# A nanobody against a TIGR00282 family metallophosphoesterase

The target is a bacterial TIGR00282 family metallophosphoesterase.

Target sequence: MRILMVGDIVGRTGRYFFMEQTPELKQARRIDAVIVNGENAAHGKGLTPSIFDELIKGGADVVTTGNHIWDNPKVMEIIDTEPFLLRPANYPEDTPGRGFCIFPVGKKKIGVINMAGRVFMQPPMDDPFRLGDKILKSMEKICDVILVDFHAEATSEKLAFANYFDGRVTAVVGTHTHIQTADERLLPKGTAYISDLGMVGAEHSILGMAIEPVVKKFLTGRPSKFEVAEGAAIYCAVQIDINDKTNKPTKIERVLIREKRHK

Starting nanobody, numbered sequentially along the chain: QLQLVETGGGLVKPGGSLRLSCVVSGFFIDLYPMAWVRQAPGKELEWVSSINGIFDSIYYEDSVKGRFTISTDNAKNTLYLQMSSLKPEDTAVYYCARLKTVRGKPVIEHWGQGTQVTVSS

The predicted pose of the binder on its target:
Amino acid sequence: MRILMVGDIVGRTGRYFFMEQTPELKQARRIDAVIVNGENAAHGKGLTPSIFDELIKGGADVVTTGNHIWDNPKVMEIIDTEPFLLRPANYPEDTPGRGFCIFPVGKKKIGVINMAGRVFMQPPMDDPFRLGDKILKSMEKICDVILVDFHAEATSEKLAFANYFDGRVTAVVGTHTHIQTADERLLPKGTAYISDLGMVGAEHSILGMAIEPVVKKFLTGRPSKFEVAEGAAIYCAVQIDINDKTNKPTKIERVLIREKRHK
Amino acid sequence: QLQLVETGGGLVKPGGSLRLSCVVSGFFIDLYPMAWVRQAPGKELEWVSSINGIFDSIYYEDSVKGRFTISTDNAKNTLYLQMSSLKPEDTAVYYCARLKTVRGKPVIEHWGQGTQVTVSS
């Protein structure tokens, strides 16, 4: 079994490149399931029903998010009814939506957990370690494969989370920072890990945002209105190869595709 | 296929006790907020109690607090309602339900066929 986990979709540039590249990757690499983080897909701020539908039609099986899921209020139209649209599980109990789902791939049951970190993150969240224990108590018995999108800022928190659940989940992948890290590996007890998937968005950007306003903010220390960058895109993901007999990952491989533009 | 099957209802005298059971298939009850709700003849649906295994939270309606106890056996995927000090006003069909949150409020996502509880002399 082969799983593709795709980084944060940033704006229109990210959405179009995701929809263009994902069907080709699925065919060429024989990908069985696609998980994508859609938190920034609506102009860099959240997600809408039409954009969720675009991601699904583009090849996503599950859409994960992060702490900015509420930034576009139109998400409230689908968050309670779409089982494959996730928001971090460690929001307070009565928060709309769901932090996990289970879906079939052939005879296998695939669990996906969306979780948020707390270090340098807003808003305040419940403890992701203890909540993960509660969720896994049942998911370990149901699911053949368990994938975690850990949406977090601090790499120390990402690593601590991954090592705490090492051997109990198939993969932990970090999202949020938009920079693909080169630390993909199998942890000692067999969990596949990468600190950050990266993003799908404009390559010539600062984390998906237009360069000049961001540089102005750093140079002046004053507020600057950031805008989503457009232009030639990048596609950041990981491919996880899973042995169908053991349900354990055998390989994690970075995927990075740069759009070539004609002059 | 989601199924919630309630059992354990019956006729009981005031002051008596009953234990309702709900055997669930198609999902694990400790991953979802679960509830007992009831409906007396000619009356609206009434919340009784709820439990969320992920958050370790339990709620009771004021009219049953101290008399009813909600619990789970996760190994058997079964929800329970232990009812004691039963009163005639507890007479109703009792339903096991899986909840979801809609606009910050709990709503019934799935429920069973119910079990009749009758409290009379």
């Amino acid at each position: 079994m082969r799983i593709l986990m795709v980084g944060d979709i940033v704006g229109r540039t990210g959405r179009y490149f995701f929809m263009e590249q994902t069907p080709e990757l699925k065919q060429a690499r024989r990908i069985d399931a696609v998980i994508v983080n859609g938190e920034n897909a609506a102009h860099g701020k959240g997600l809408t029903p039409s954009i969720f539908d675009e991601l699904i039609k583009g090849g996503a099986d599950v859409v994960t998010t992060g702490n900015h899921i509420w930034d576009n209020p139109k998400v409230m139209e689908i968050i309670d009814t779409e089982p494959f649209l996730l928001r971090p599980a460690n929001y307070p109990e009565d928060t709309p939506g769901r932090g996990f789902c289970i879906f079939p791939v052939g005879k296998k049951k695939i669990g996906v957990i969306n979780m948020a970190g707390r270090v340098f993150m807003q808003p305040p969240m419940d403890d992701p370690f203890r909540l993960g224990d509660k969720i896994l108590k049942s998911m370990e018995k149901i699911c053949d494969v368990i994938l975690v999108d850990f949406h977090a800022e601090a790499t120390s928190e990402k690593l601590a989370f991954a090592n705490y659940f090492d051997g109990r989940v198939t993969a932990v992948v970090g999202t949020h920072t938009h920079i693909q890290t080169a630390d993909e590996r199998l942890l000692p007890k067999g969990t596949a890990y990468i600190s950050d998937l990266g993003m799908v968005g404009a390559e010539h950007s600062i984390l998906g945002m237009a360069i000049e306003p961001v540089v102005k903010k750093f140079l002046t220390g004053r507020p600057s209105k950031f805008e989503v960058a457009e232009g030639a895109a990048i596609y950041c993901a990981v491919q996880i190869d899973i042995n169908d007999k053991t349900n354990k990952p055998t390989k994690i491989e970075r995927v990075l595709i740069r759009e070539k533009r004609h002059k | 296929q989601l199924q919630l099957v309630e059992t354990g209802g019956g006729l009981v005298k005031p002051g008596g006790s009953l234990r309702l059971s709900c055997v669930v298939s198609g999902f694990f009850i400790d991953l979802y907020p679960m509830a007992w709700v009831r409906q007396a003849p000619g009356k609206e649906l009434e919340w009784v109690s709820s439990i969320n295994g992920i958050f370790d939270s339990i709620y009771y309606e004021d009219s049953v607090k101290g008399r009813f106890t909600i619990s789970t056996d996760n190994a058997k995927n079964t929800l329970y309602l232990q009812m004691s000090s039963l009163k005639p006003e507890d007479t109703a069909v009792y339903y096991c339900a899986r909840l979801k949150t809609v606009r910050g409020k709990p709503v019934i996502e799935h429920w069973g066929q119910g079990t009749q509880v009758t409290v009379s002399s």

All structures and outcomes here are computed predictions, not measurements.

## CDR2 and its flanking loops

The binder is altered by D30E and F55I, and its predicted grip is greatly loosened. Binder D30 starts out hydrogen-bonded to target S138, while F55 rests against target P92, E93 and L131. A longer acid or the loss of the ring could spoil that fit, but the variant has no reliable pose to tell us.

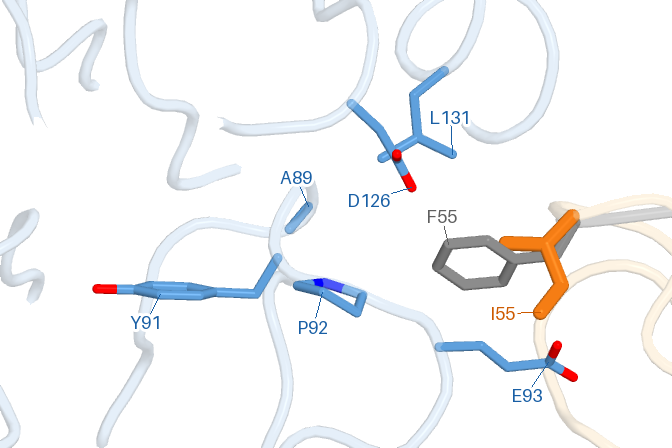
F55I laid onto the earlier pose near target P92, E93 and L131, with the old side chain gray, the new one orange and target residues blue. The close-ups each come from a single predicted structure, whose polar contacts are dashed; a bond that most other predictions lack is treated as absent in the text.

In the F55W and K100R variant, modelled recognition is far poorer. Tryptophan enlarges the ring beside target L131, and arginine replaces a lysine that hydrogen-bonds to the backbone of target D80. Both keep their chemical class, yet the binder can no longer be placed with confidence.

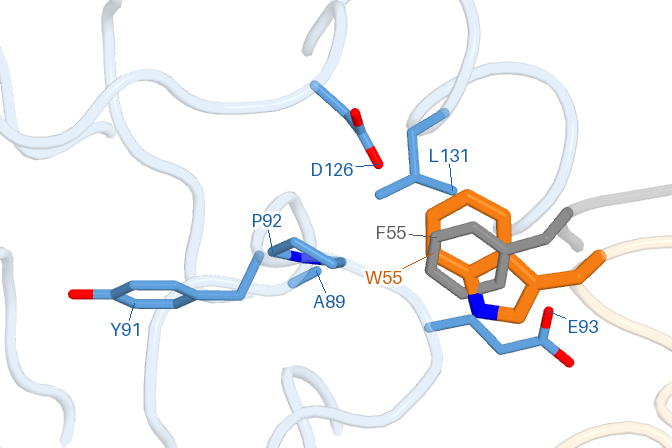
F55W beside target P92, E93 and L131.

After D30G and E109R, the binder is expected to bind much more loosely. Glycine removes the side chain that bonds to target S138, and E109R puts a positive charge where an acid pairs with target R98. Repulsion is a plausible cause, though no dependable pose emerges.

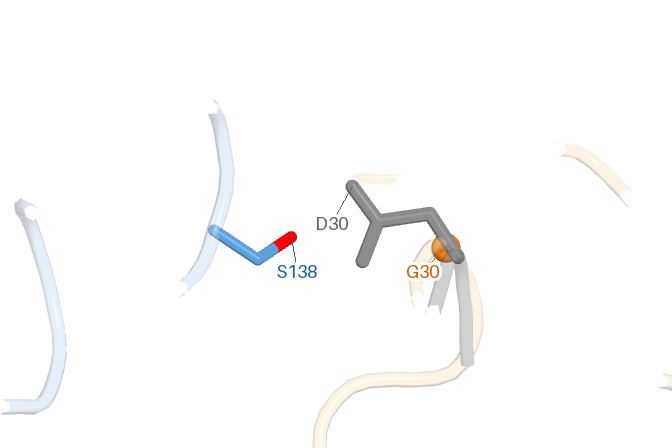
D30G laid onto the earlier pose beside target S138.

With L31I and D56S applied, predicted binding is sharply reduced, so the starting design remains the baseline. There, binder L31 nestles against target F100, I135 and S138, and D56 forms a salt bridge with target K134. Isoleucine branches closer to the backbone and serine lacks the charge; with the new pose uncertain, either could matter.

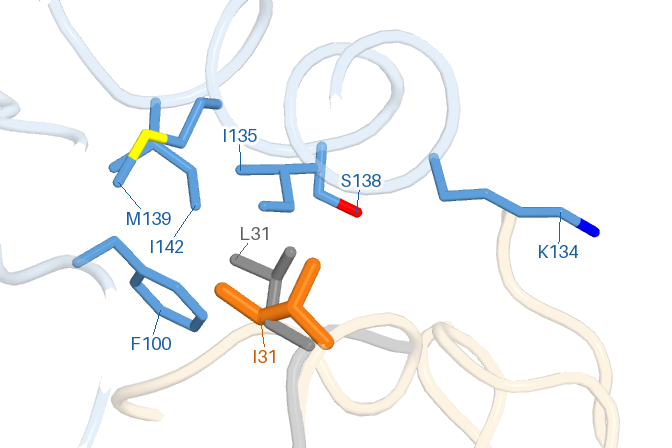
L31I laid onto the earlier pose among target F100, I135 and S138.

## CDR1 and the target helix

Once F28D and Y32F are made, the binder is predicted to grip more tightly than the baseline, and both are carried forward. Binder F28 lies along target S138, K141 and I142. The smaller D28 still touches S138 and I142, and takes over the hydrogen bond to S138 from binder D30.

Meanwhile, F32 gives up the tyrosine's hydrogen bond and packing with target R98, and binder V102 leaves target D80. Binder R98 also no longer sits close to target R98. The new bond or reduced repulsion may explain the gain, but neither mutation is tested alone.

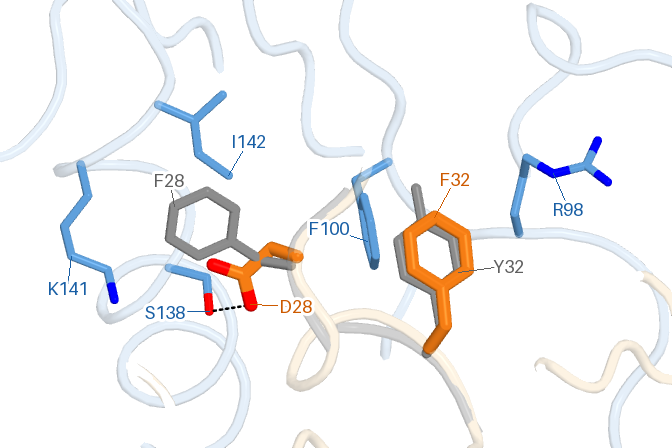
F28D and Y32F with target R98, F100, S138 and I142.

The binder is next altered by D28H and L31V, which greatly loosens its computed grip. Histidine replaces the acid bonded to target S138, and valine shortens the hydrophobic side chain at 31. Both could weaken the hold on the helix, although there is no trustworthy pose to inspect.

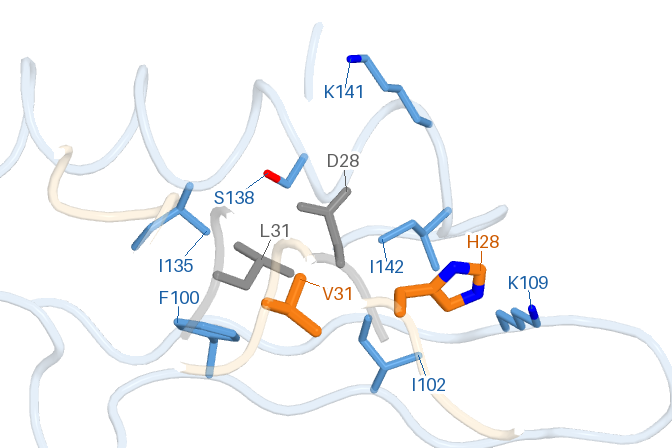
L31V and D28H near target F100, I135, S138 and I142.

## CDR3 and the target loops

In the K100Y and R103K variant, predicted recognition is better, and this becomes the baseline. Both old side chains only graze target D80. Now binder Y100 lies against target D80, G97 and R98, and K103 meets target D94. CDR1 gains too: L31 reaches target M139, and F32 settles against target R98 and F100. The broad tyrosine ring may help seat the whole binder, though the credit belongs to the pair.

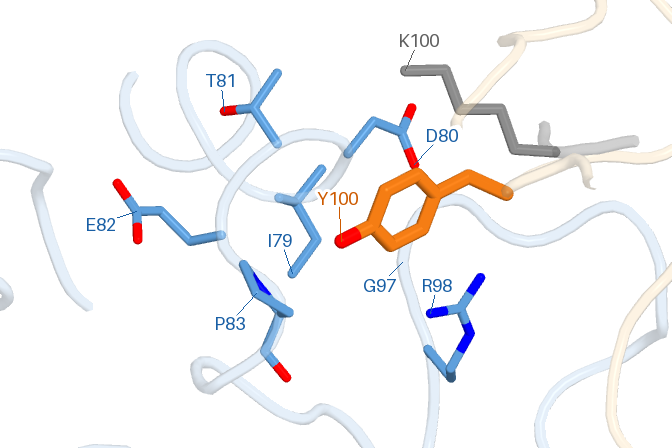
K100Y among target D80, G97 and R98.

After G53K and K103N, the binder is expected to bind more loosely. Binder K53, like the glycine, only brushes target K134. N103 exchanges contact with target D94 for a backbone hydrogen bond to D80. Binder N74 gains a bond to target K141, but F32 loses its packing and Y59 its bond to target E93, and those losses seem to weigh more.

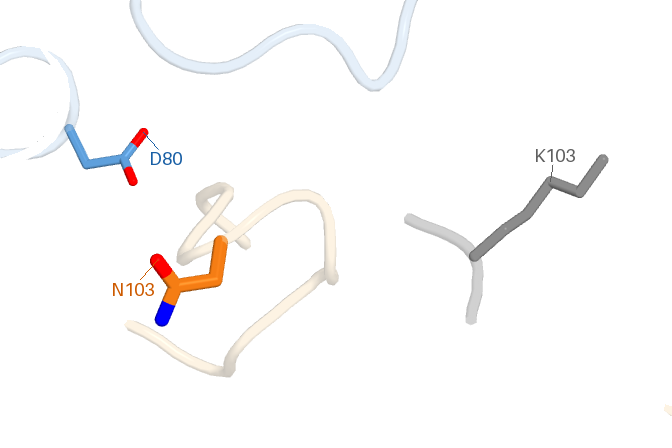
K103N near target D80, with the old binder laid onto the new pose.

With G104R applied, modelled binding is roughly maintained, and the baseline stands. Neither glycine nor arginine makes a lasting target contact here, which probably explains the indifference. Binder L31 slips away from target M139 at little apparent cost.

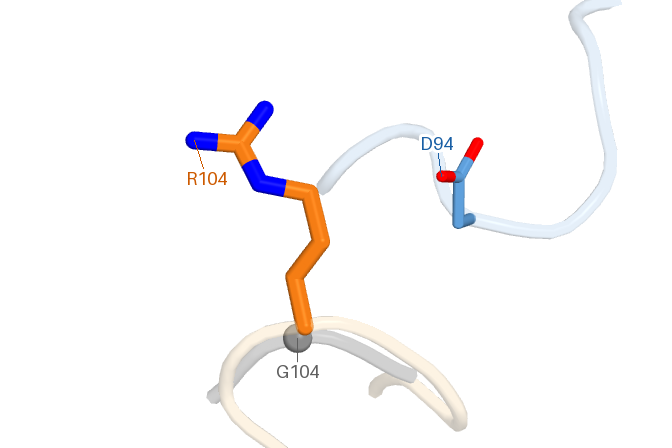
G104R with target D94.

## Around target R98, F100 and the neighbouring helix

Once F32Y and E109Y are made, the binder is predicted to grip more loosely than the baseline. Binder Y32 keeps contact with target F100 but not R98, and Y109 forfeits the salt bridge to that arginine without finding another partner. The backbone bond from binder L99 to target R98 also goes, as do the contacts of L31 with target M139 and K103 with target D94. Losing the acid may unsettle the network around the arginine.

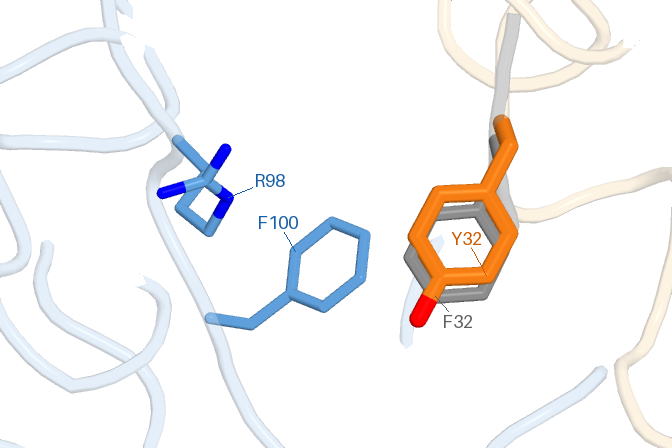
F32Y beside target R98 and F100.

Altering the binder by L31Y and T101H greatly loosens its predicted grip. In the baseline, L31 fits among target F100, I135, S138 and M139, whereas T101 only skims target D80 and D94 to P96. Tyrosine may be too bulky for the leucine's niche, but the pose is unresolved and histidine could share the blame.

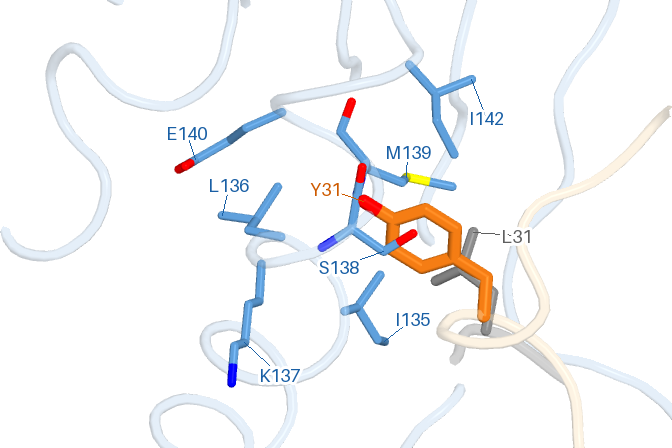
L31Y laid onto the earlier pose by target I135, S138 and M139.

In the F32D variant, computed recognition is far poorer, with no convincing pose. This single mutation removes the ring lying against target R98 and F100. An acid might seem a natural partner for arginine, but the site appears to need a broad packing surface, and a charge beside phenylalanine can be costly to desolvate.

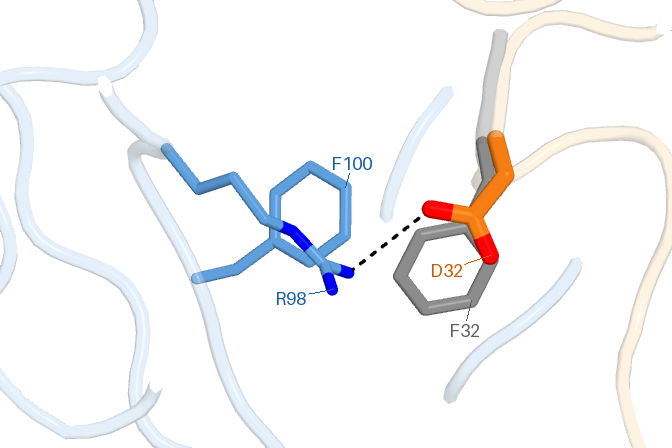
F32D beside target R98 and F100.

After D30Y, the binder is expected to bind tighter, and the mutation is kept. By this stage binder D30 has no stable partner. Y30 stretches along target K134, K137 and S138 and hydrogen-bonds to the backbone of K134. Lysines have long aliphatic stems, so a ring with a polar tip plausibly suits this helix face. Elsewhere, binder I54 shifts from target K134 to F100, and L31 loses target M139.

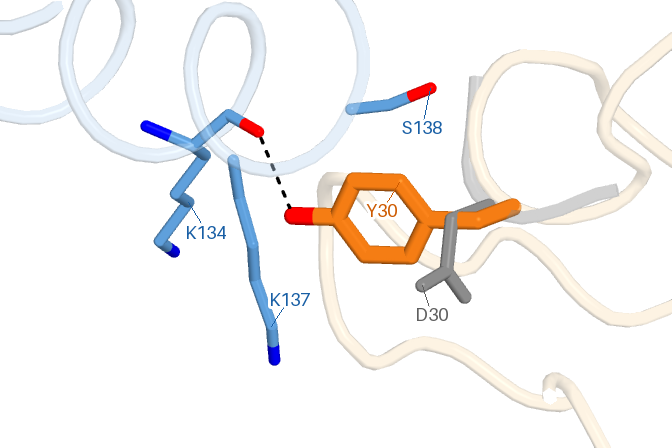
D30Y with target K134, K137 and S138.

With L99I and Y100F applied, predicted binding is sharply reduced. Binder I99 loses the backbone hydrogen bond to target R98, and the ring at binder position 100 leaves target G97 and R98, touching just D80 and T81. Farther off, binder F32 parts from target R98, F55 from target L131, and Y59 from target E93. A shifted branch and a missing hydroxyl together seem enough to disturb the whole interface.

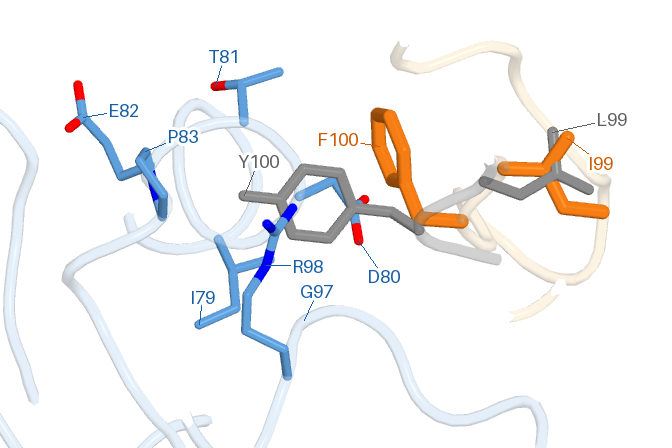
Y100F and L99I near target D80, T81, G97 and R98.

Once F32Y is made on its own, the binder is predicted to grip more tightly, giving a new baseline. Y32 covers target R98 and F100 just as phenylalanine does, and binder D56 loses its salt bridge to target K134, so the contacts do not explain the gain. The result casts suspicion on E109Y in the earlier pairing, although that variant also lacks Y30.

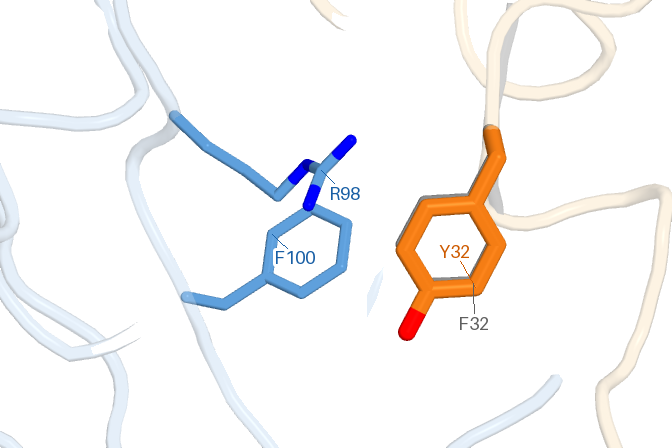
F32Y with target R98 and F100.

## The aromatic contacts of CDR2 and CDR3

The binder is altered by F55V and Y100L, and its modelled grip is greatly loosened. In the baseline, F55 leans on target E93 and L131, while Y100 covers target D80, G97 and R98 and hydrogen-bonds to the backbone of E82. Smaller aliphatic side chains probably cannot span these surfaces, and leucine has no hydroxyl, but no reliable pose is available to check.

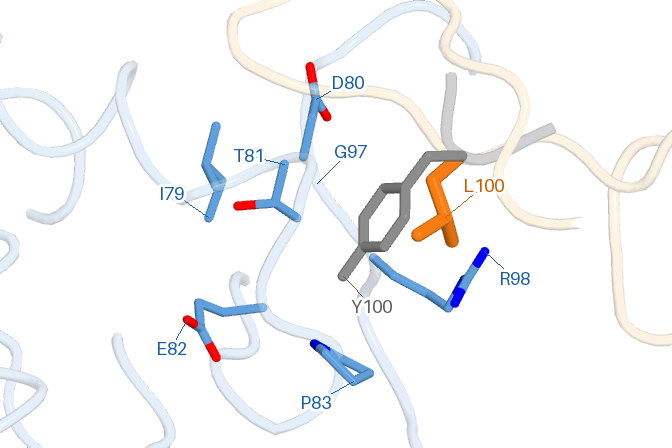
Y100L laid onto the earlier pose near target D80, E82, G97 and R98.

## The interface as a whole

The best design carries F28D, D30Y, Y32Y restored by way of phenylalanine, K100Y and R103K; position 32 thus ends as it begins. It has a well-defined modelled interface and is predicted to bind far better than the start.

Final sequence: QLQLVETGGGLVKPGGSLRLSCVVSGFDIYLYPMAWVRQAPGKELEWVSSINGIFDSIYYEDSVKGRFTISTDNAKNTLYLQMSSLKPEDTAVYYCARLYTVKGKPVIEHWGQGTQVTVSS

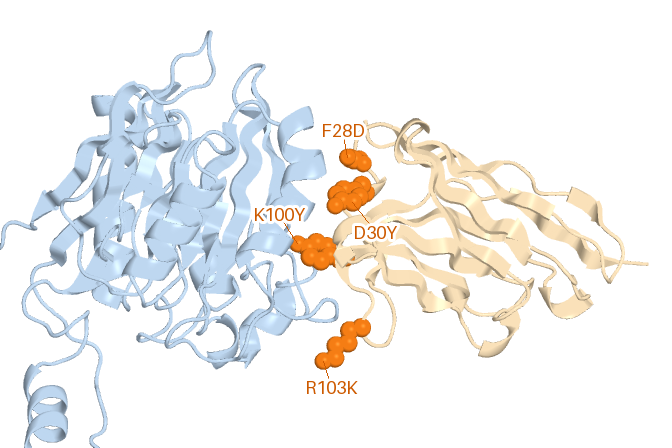
The whole final complex, with the target pale blue, the binder pale orange and side chains that differ from the start as orange spheres.

Along the target helix from K134 to I142, the predictions favor a small hydrogen-bond acceptor at binder position 28, tyrosine at 30 and leucine at 31. Against target R98 and F100, they favor an aromatic ring at binder position 32, preferably tyrosine in the final setting. Target R98 is also held by binder Y100, the backbone of L99 and the acid E109. In CDR2, the favored design keeps phenylalanine at 55 against target L131 and the polar N52, S57 and Y59 around target E93.

The predictions argue against an acid at binder position 32, and show no benefit from arginine at 104. They also discourage reshaping binder L31 or F55, replacing Y100, or removing the charge of E109, though these warnings rest on paired mutations. Even substitutions that look conservative deserve caution at this interface.